# Tuning a nanobody against ribosomal protein bS6

The target is small ribosomal subunit protein bS6 from an unclassified member of candidate division Zixibacteria.

Target sequence: MKKYETTFVLDSVLDNDSIEKEIKKVSDVITNSGGNIIKSEKWGIKRFAYPIAGKQQGFYTYIVFEGSPKTPQELEKIYKLNEACLRFLTVIHSGEEISAVTEKKPEVTTGAK

Starting nanobody, numbered sequentially along the chain: QVQLVESGGGLVQAGASLRLSCAASGSFSWYHVREMGWYRQAPGKQRELVAAINAGDGSTNYADSVKGRFTISRDRAKNMVYLQMNSLKPEDTAVYYCNFELFVLGATFESWGQGTQVTVSS

The two are predicted to dock like this:
């Protein structure tokens, strides 16, 4: 069992009920794989620094869970098939069970534009 | 969501030192942190950068007015960011704010503390 964090971005045109359904799908993959959800947070709508799939913003959700190494692969499958999911990332959780929310502009150091 | 709480402010005389602490808690992950910093705002002035530290390589950036006197540091294990303030001047009087900047999947997330007052008397 390892601790993971998964972040996914849903199309902001979804209403609240649809957002909750999509979050439940993700949560169910975790628990059905024998995992345990430590933290689940809706970070809400955030404006992108650049357009993603033609969208200017998305609804961010952050989940910390314990699970097997197979669970991240299962999550990627559902994210890739979900047309409402614009972006996603699952990584090994580092440090304490803490995450962050911010609205500060990103530093553009990679030569974007 | 991340919560930032500053501490260590107070009233001191010119030439004294203070160490500010910023405790990060709640929904916080170092993976997403891009930059941490201290800002300050004196009455009637705009908030200004004091010191920043890059979360990846640890490089630092200081306002000219504090170079050589202030040092920013972090302790990842304790989820703390510090500002060591030496040789304080009356001009350093301000409310000091801790700031975390995150970049997550194309969006910037920014968190601020409530601030801690630093007052330097002549």
């Amino acid at each position: 069992m390892k601790k993971y964090e998964t972040t996914f971005v849903l199309d902001s045109v979804l209403d609240n009920d649809s957002i909750e359904k999509e979050i439940k799908k993700v949560s169910d993959v975790i628990t059905n794989s024998g995992g345990n959800i430590i933290k689940s947070e809706k970070w809400g709508i955030k404006r992108f620094a650049y357009p993603i799939a033609g969208k200017q913003q998305g609804f961010y959700t952050y989940i910390v869970f314990e699970g097997s190494p197979k669970t991240p692969q299962e999550l990627e499958k559902i994210y890739k098939l979900n047309e409402a999911c614009l972006r996603f990332l699952t990584v090994i959780h580092s440090g304490e069970e803490i995450s962050a929310v911010t609205e500060k502009k990103p530093e553009v150091t990679t030569g974007a534009k | 969501q991340v919560q930032l709480v500053e501490s260590g402010g107070g009233l001191v005389q010119a030439g004294a030192s203070l160490r500010l602490s910023c405790a990060a808690s709640g929904s916080f992950s170092w993976y997403h942190v891009r930059e941490m910093g201290w800002y300050r705002q004196a009455p009637g002035k705009q908030r200004e950068l004091v010191a920043a530290i890059n979360a990846g390589d640890g490089s630092t950036n200081y306002a000219d007015s504090v170079k050589g006197r202030f040092t920013i540091s972090r302790d990842r294990a304790k989820n703390m960011v510090y500002l060591q303030m030496n040789s304080l001047k009356p001009e350093d009087t301000a409310v000091y704010y801790c700031n975390f900047e995150l970049f997550v999947l194309g969006a910037t997330f920014e968190s601020w503390g409530q601030g801690t007052q630093v007052t330097v008397s002549s």

All structures and binding outcomes here are predictions, with no experiments behind them.

## 1. G106D + F109L

In the binder's CDR3, G106 forms a backbone hydrogen bond with target A49, and F109 packs against target W43, K46 and Y60. In this candidate, the predicted interaction is weakened, so the starting design remains the parent sequence. D106 adds a hydrogen bond to target Y50 and a salt bridge to R87, but L109 loses Y60 and the pose shifts. Either mutation could be responsible.

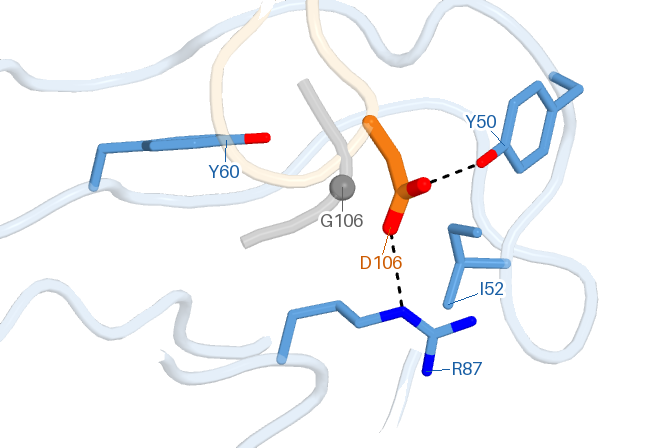
G106D near target Y50, I52, Y60 and R87, with the old side chain gray, the new one orange and target residues blue. Each close-up shows one of several predicted models, with close polar atoms joined by dashes; the text counts only contacts that most of the models share.

## 2. F28Y

F28, in CDR1, has no steady target contact. My read on F28Y is probably no real difference in predicted affinity, and it is not kept. Y28 only grazes target Y62 and H93, which seems too little to matter.

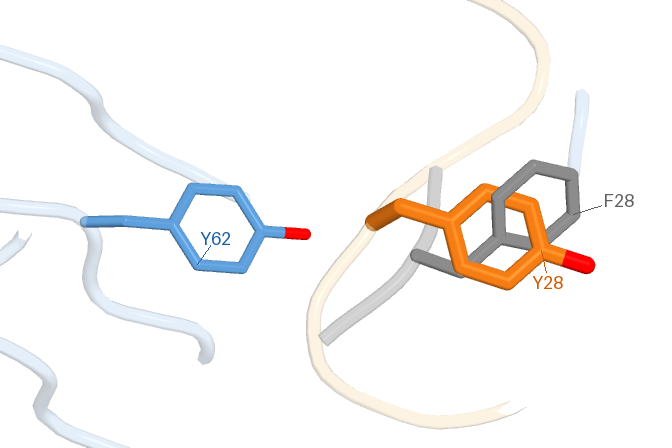
F28Y beside target Y62.

## 3. F28Y + L105I

F28Y now accompanies a mutation of CDR3's L105, which nestles among target strand residues T7, V9, R87, F88 and L89 and hydrogen-bonds to Y60 through its backbone. Computationally, this binder compares unfavorably with the parent sequence. I105 retains those contacts in a shifted pose. Since F28Y alone is neutral, isoleucine's branching near the backbone is the likelier problem.

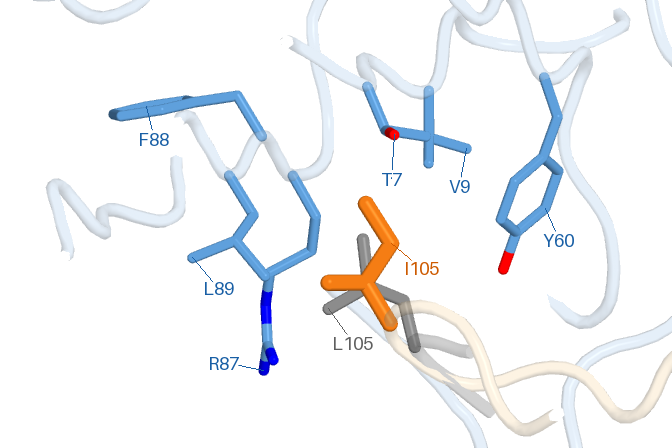
L105I among target T7, V9, Y60, R87, F88 and L89.

## 4. N99Q + L105A

CDR3's N99 has no steady contact, while L105 fills the patch around target V9. For the modelled complex, this pair is affinity-reducing and is discarded. Q99 still touches nothing consistently, and A105 keeps only target T7 and F88. Alanine probably underfills the patch, though CDR1 also loses contacts.

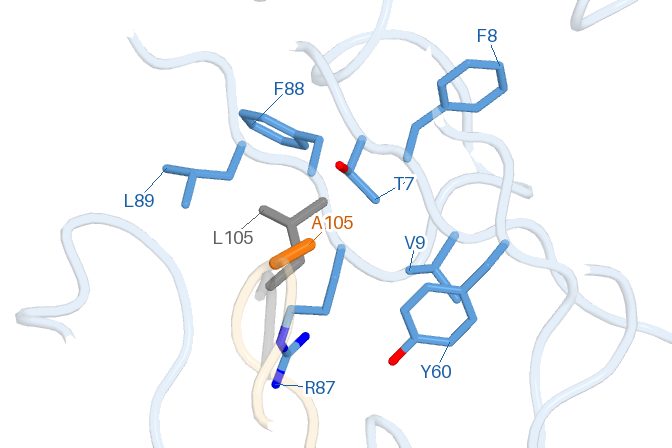
L105A facing target T7, V9, Y60, R87, F88 and L89.

## 5. G106N + F109V

G106 bonds to the backbone of target A49, and F109 rests on target W43, K46 and Y60. The predicted interaction is greatly weakened. No reliable pose emerges, so the costs of replacing glycine and shrinking the aromatic side chain cannot be separated.

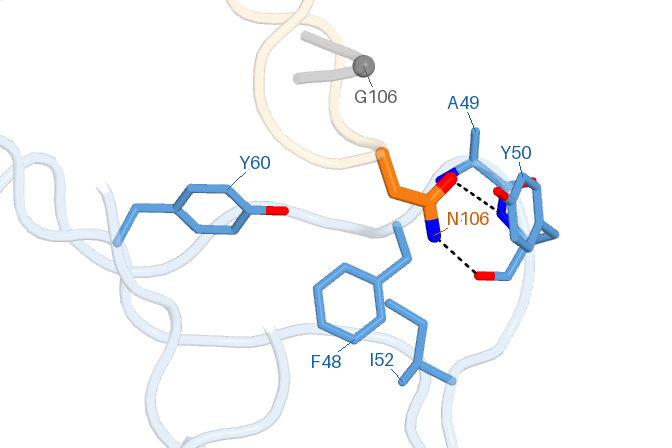
G106N near target F48, A49, Y50, I52 and Y60.

## 6. L102T + F103I

In CDR3, L102 has no steady contact and F103 brushes target A49 and Y50. My read is a probable loss in predicted affinity. Neither replacement engages the target, and binder S29 loses its hydrogen bond to target E5. The original residues may help shape the loop.

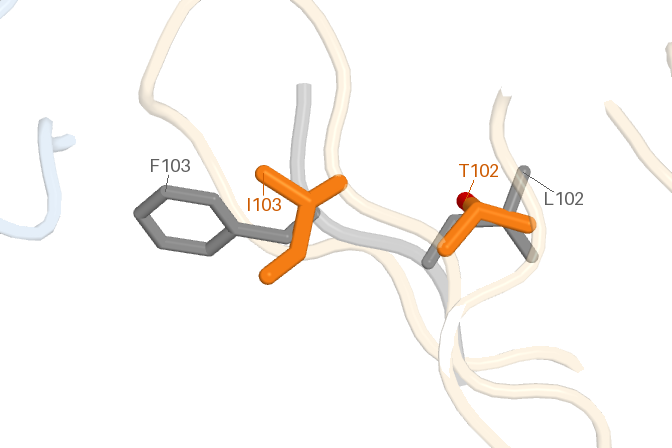
L102T and F103I, with no target residue close enough to draw.

## 7. G106V

Here G106, the backbone partner of target A49, changes alone. Computationally, the candidate binds less well than the parent sequence. V106 keeps that bond and adds packing against target loop residues F48, Y50 and I52, yet the pose shifts. Glycine may allow a backbone shape worth more than the extra packing.

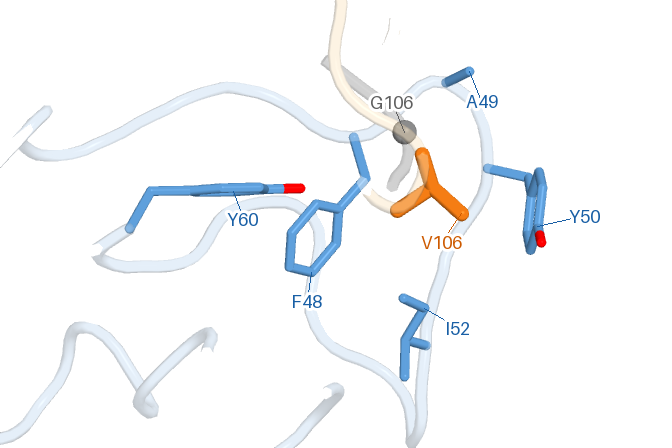
G106V beside target F48, A49, Y50, I52 and Y60.

## 8. L105W

L105 sits against target T7, V9 and the R87–L89 strand. In the model, L105W is strongly affinity-reducing. There is no dependable pose, plausibly because tryptophan is too bulky for this space.

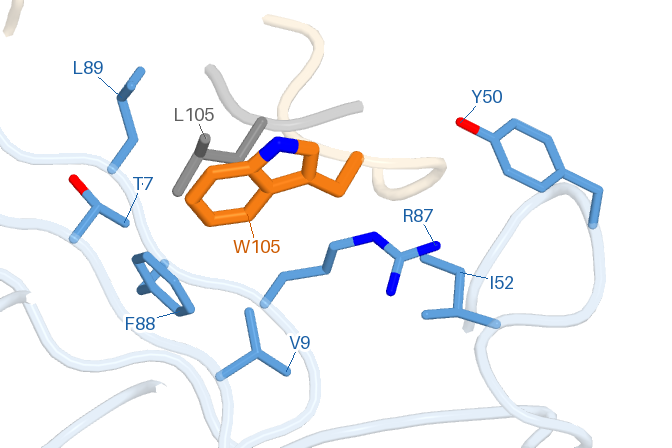
L105W near target T7, V9, R87, F88 and L89.

## 9. L102Y + F109H

L102 has no steady partner, whereas F109 lies on target W43, K46 and Y60. The predicted interaction is weakened. Y102 gains nothing, H109 retains only W43, and CDR1 loses its hydrogen bonds to target E5 and E41. The smaller, more polar histidine may cover this surface poorly, though it is not tested alone.

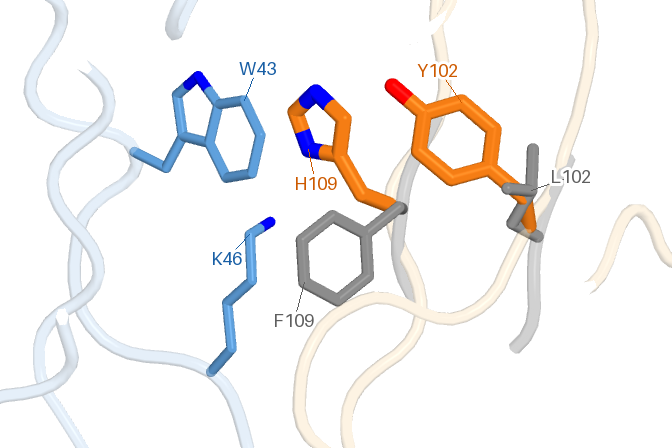
F109H and L102Y, with target W43 and K46.

## 10. S29T + S111N

CDR1's S29 hydrogen-bonds to target E5 and packs on Y62, while CDR3's S111 has no steady contact. I read this as probably no real change in predicted affinity, so the parent sequence stays. T29 only skims target E5, Y62 and H93, and N111 finds no partner. New packing of binder S27 against Y62 may compensate.

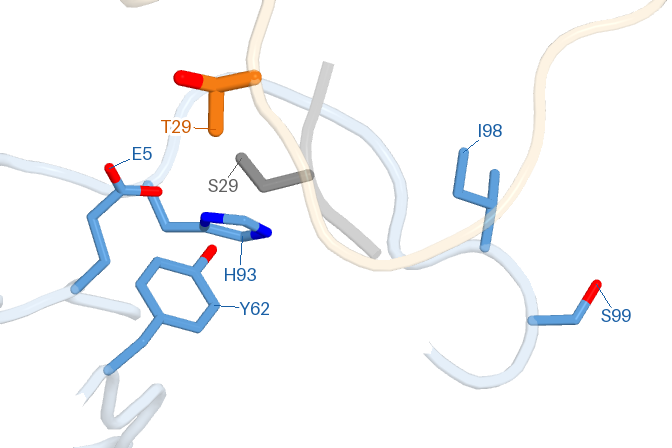
S29T near target E5, Y62 and H93.

## 11. E101T + F109H

CDR3's E101 lacks a steady contact, and F109 covers target W43, K46 and Y60. Computationally, this candidate compares very unfavorably with the parent sequence and yields no trustworthy pose. The drop exceeds that of candidate 9, which shares F109H, hinting that E101 matters in some way its contacts do not show.

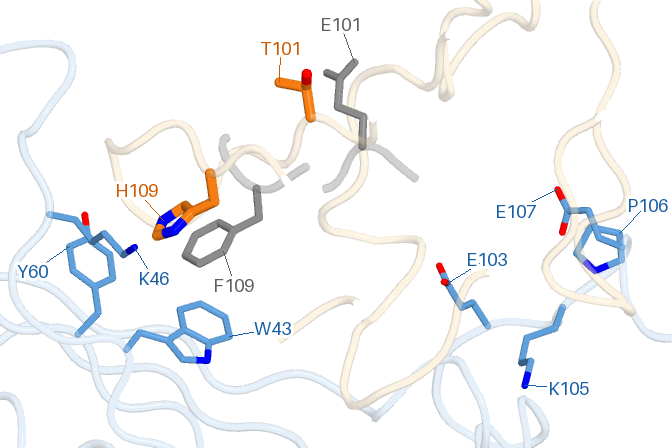
F109H and E101T, with target W43, K46, Y60, E103 and K105.

## 12. L105K

L105 occupies the largely nonpolar patch around target V9 and L89. For the modelled complex, L105K sharply reduces affinity. No convincing pose forms, perhaps because lysine would bury a positive charge beside target R87.

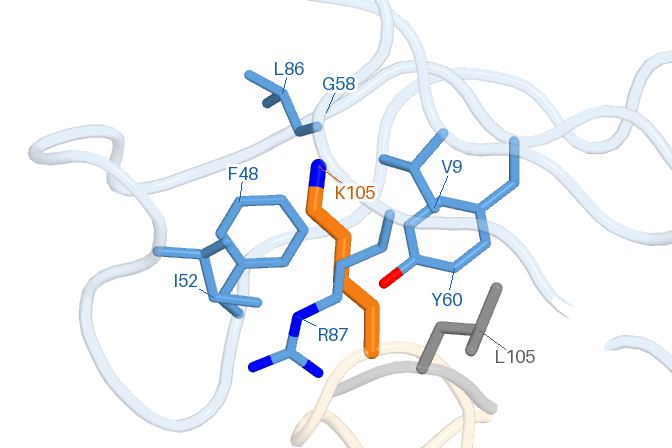
L105K laid onto the parent's pose, near target V9, Y60 and R87.

## 13. L102I + G106S

L102 makes no steady contact, and G106 pairs with the backbone of target A49. The predicted interaction is weakened. I102 stays unengaged, while S106 keeps the backbone bond and adds a hydrogen bond to target Y50. This fits a preference for glycine, although L102I may contribute.

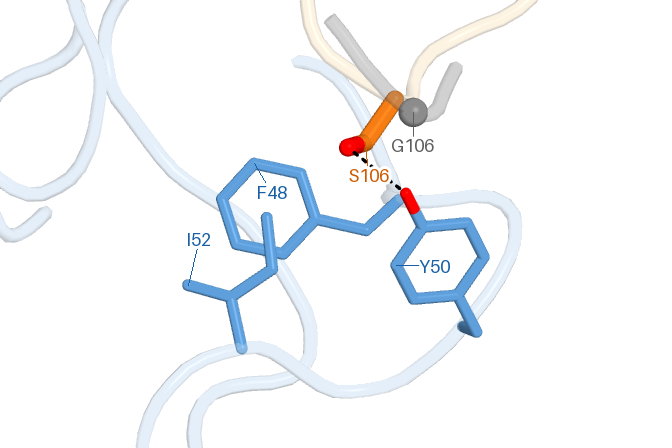
G106S beside target F48, Y50 and I52.

## 14. F28W + E110D

Neither F28 in CDR1 nor E110 in CDR3 touches the target steadily. My read is a probable gain in predicted affinity, and this becomes the parent sequence. W28 grazes target Y62 and H93, D110 forms a salt bridge with target K113, and binder Q1 now packs on target W43. The charge pair is a plausible reason, but neither mutation is tested alone.

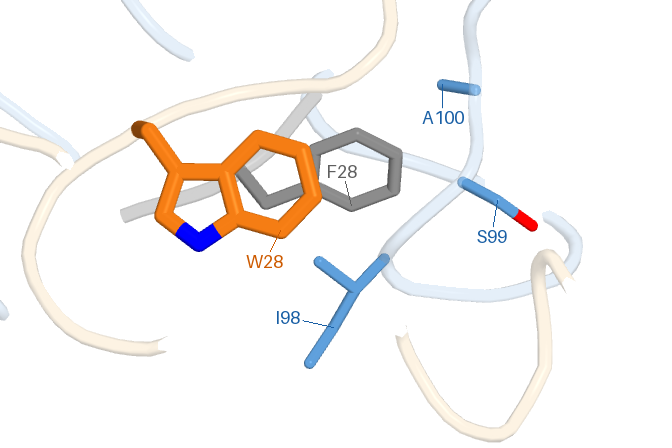
F28W near target I98, S99 and A100.

## 15. F103L + F109Y

F103 lightly touches target A49, Y50 and K105, while F109 packs on target W43, K46 and Y60. Computationally, this binder falls far below the new parent sequence. Without a credible pose, it is unclear whether losing the ring at 103 or adding a hydroxyl at 109 is to blame.

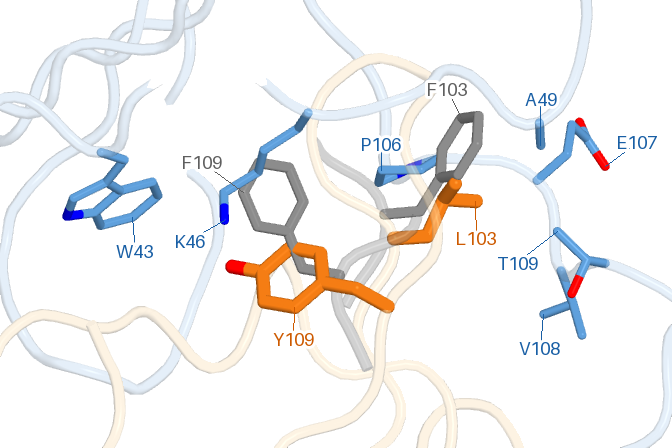
F109Y and F103L, with target W43, K46 and A49.

## 16. L105V

L105 still contacts target T7, V9, R87, F88, L89 and Y60. In the model, L105V is affinity-reducing and is dropped. V105 no longer reaches F88, and neighboring binder V104 loses its hold on Y60. Valine seems too short and, like isoleucine, branches close to the backbone.

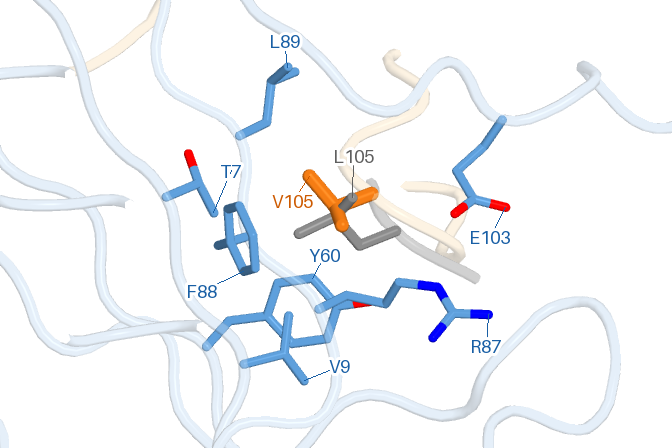
L105V among target T7, V9, Y60, R87, F88 and L89.

## 17. V104T + A107R

In CDR3, V104 packs on target W43 and Y60 and hydrogen-bonds to Y60 through its backbone, while A107 also rests on Y60. The predicted interaction is severely weakened, with no reliable pose. Both mutations bring polar groups to an aromatic surface, and arginine adds considerable bulk, so either could disrupt it.

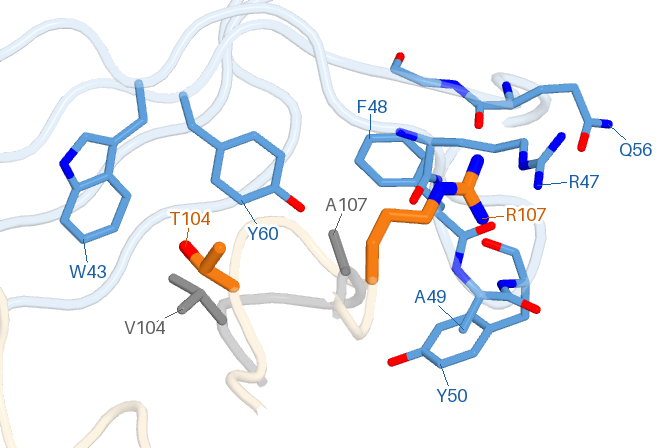
V104T and A107R laid onto the parent's pose, near target W43, F48 and Y60.

## 18. G56A + F109W

CDR2's G56 brushes target T102 and E103, and F109 lies against target W43, K46 and Y60. I read this as a probable gain in predicted affinity, making it the next parent sequence. A56 has no steady contact, and W109 keeps W43 and K46 but not Y60. Binder Q1 gains a hydrogen bond to target K46, and binder H32 packs on target W43 and Y62. The larger ring may help organize this area, though G56A could share the credit.

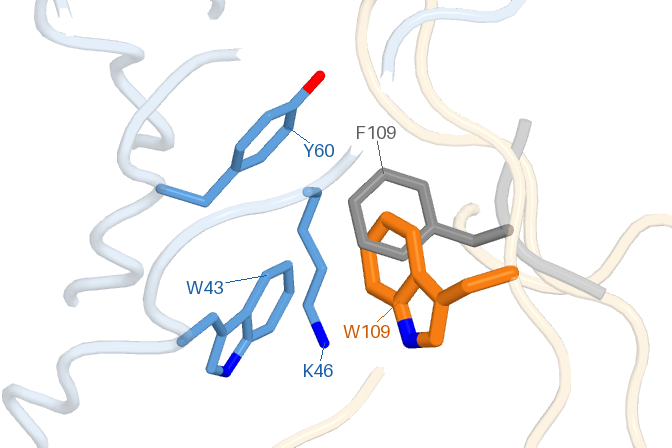
F109W with target W43, K46 and Y60.

## 19. Y31G

Y31, in CDR1, packs against target V91. Computationally, Y31G compares favorably with the parent sequence and is kept. G31 merely grazes target I98, so contacts do not explain the gain. Removing the ring may let CDR1 settle more comfortably.

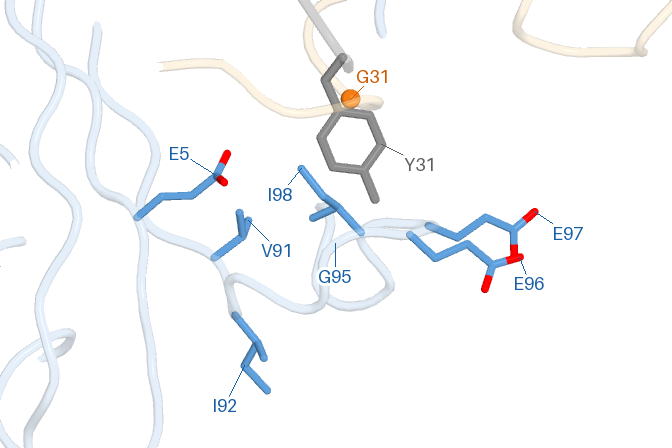
Y31G near target E5, V91 and I98.

## The final design

The best design carries F28W + Y31G + G56A + F109W + E110D. It has a confident modelled interface and is predicted to bind far better than the starting nanobody.

Final sequence: QVQLVESGGGLVQAGASLRLSCAASGSWSWGHVREMGWYRQAPGKQRELVAAINAADGSTNYADSVKGRFTISRDRAKNMVYLQMNSLKPEDTAVYYCNFELFVLGATWDSWGQGTQVTVSS

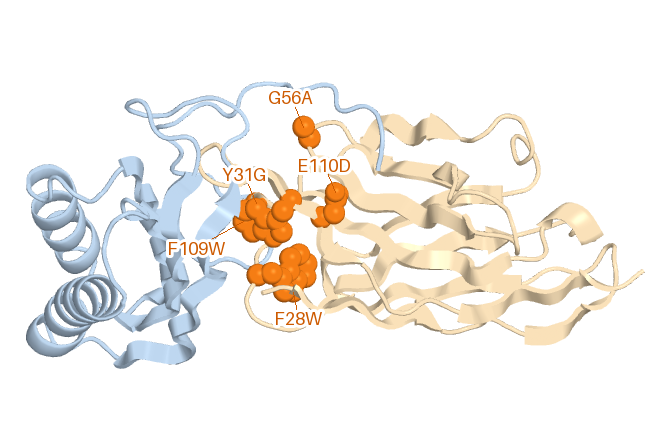
The final complex, with the target pale blue, the binder pale orange and mutated side chains as orange spheres.

## What this target wants from a binder

The predictions favor a CDR3 that lays nonpolar side chains across the target's strands. Leucine at binder position 105 suits the patch around target T7, V9 and R87–L89, with V104 and A107 beside target Y60 and glycine at 106 bonding to the backbone of target A49. A large hydrophobic ring at 109, tryptophan in the best design, covers target W43 and K46.

Around this core, the modelled binder uses the hydroxyls of S27 and S29 to meet target E41 and E5, and packs H32 against target W43 and Y62. Its acidic E101 and D110 pair with target K113. Glycine is favored over tyrosine at binder position 31.

The predictions argue against smaller, bulkier, charged or beta-branched replacements for binder L105, and against side chains at 106 even when they add contacts. Smaller or more polar residues at 109 and changes at 102–104 or 107 also fare poorly, although that evidence comes only from paired mutations.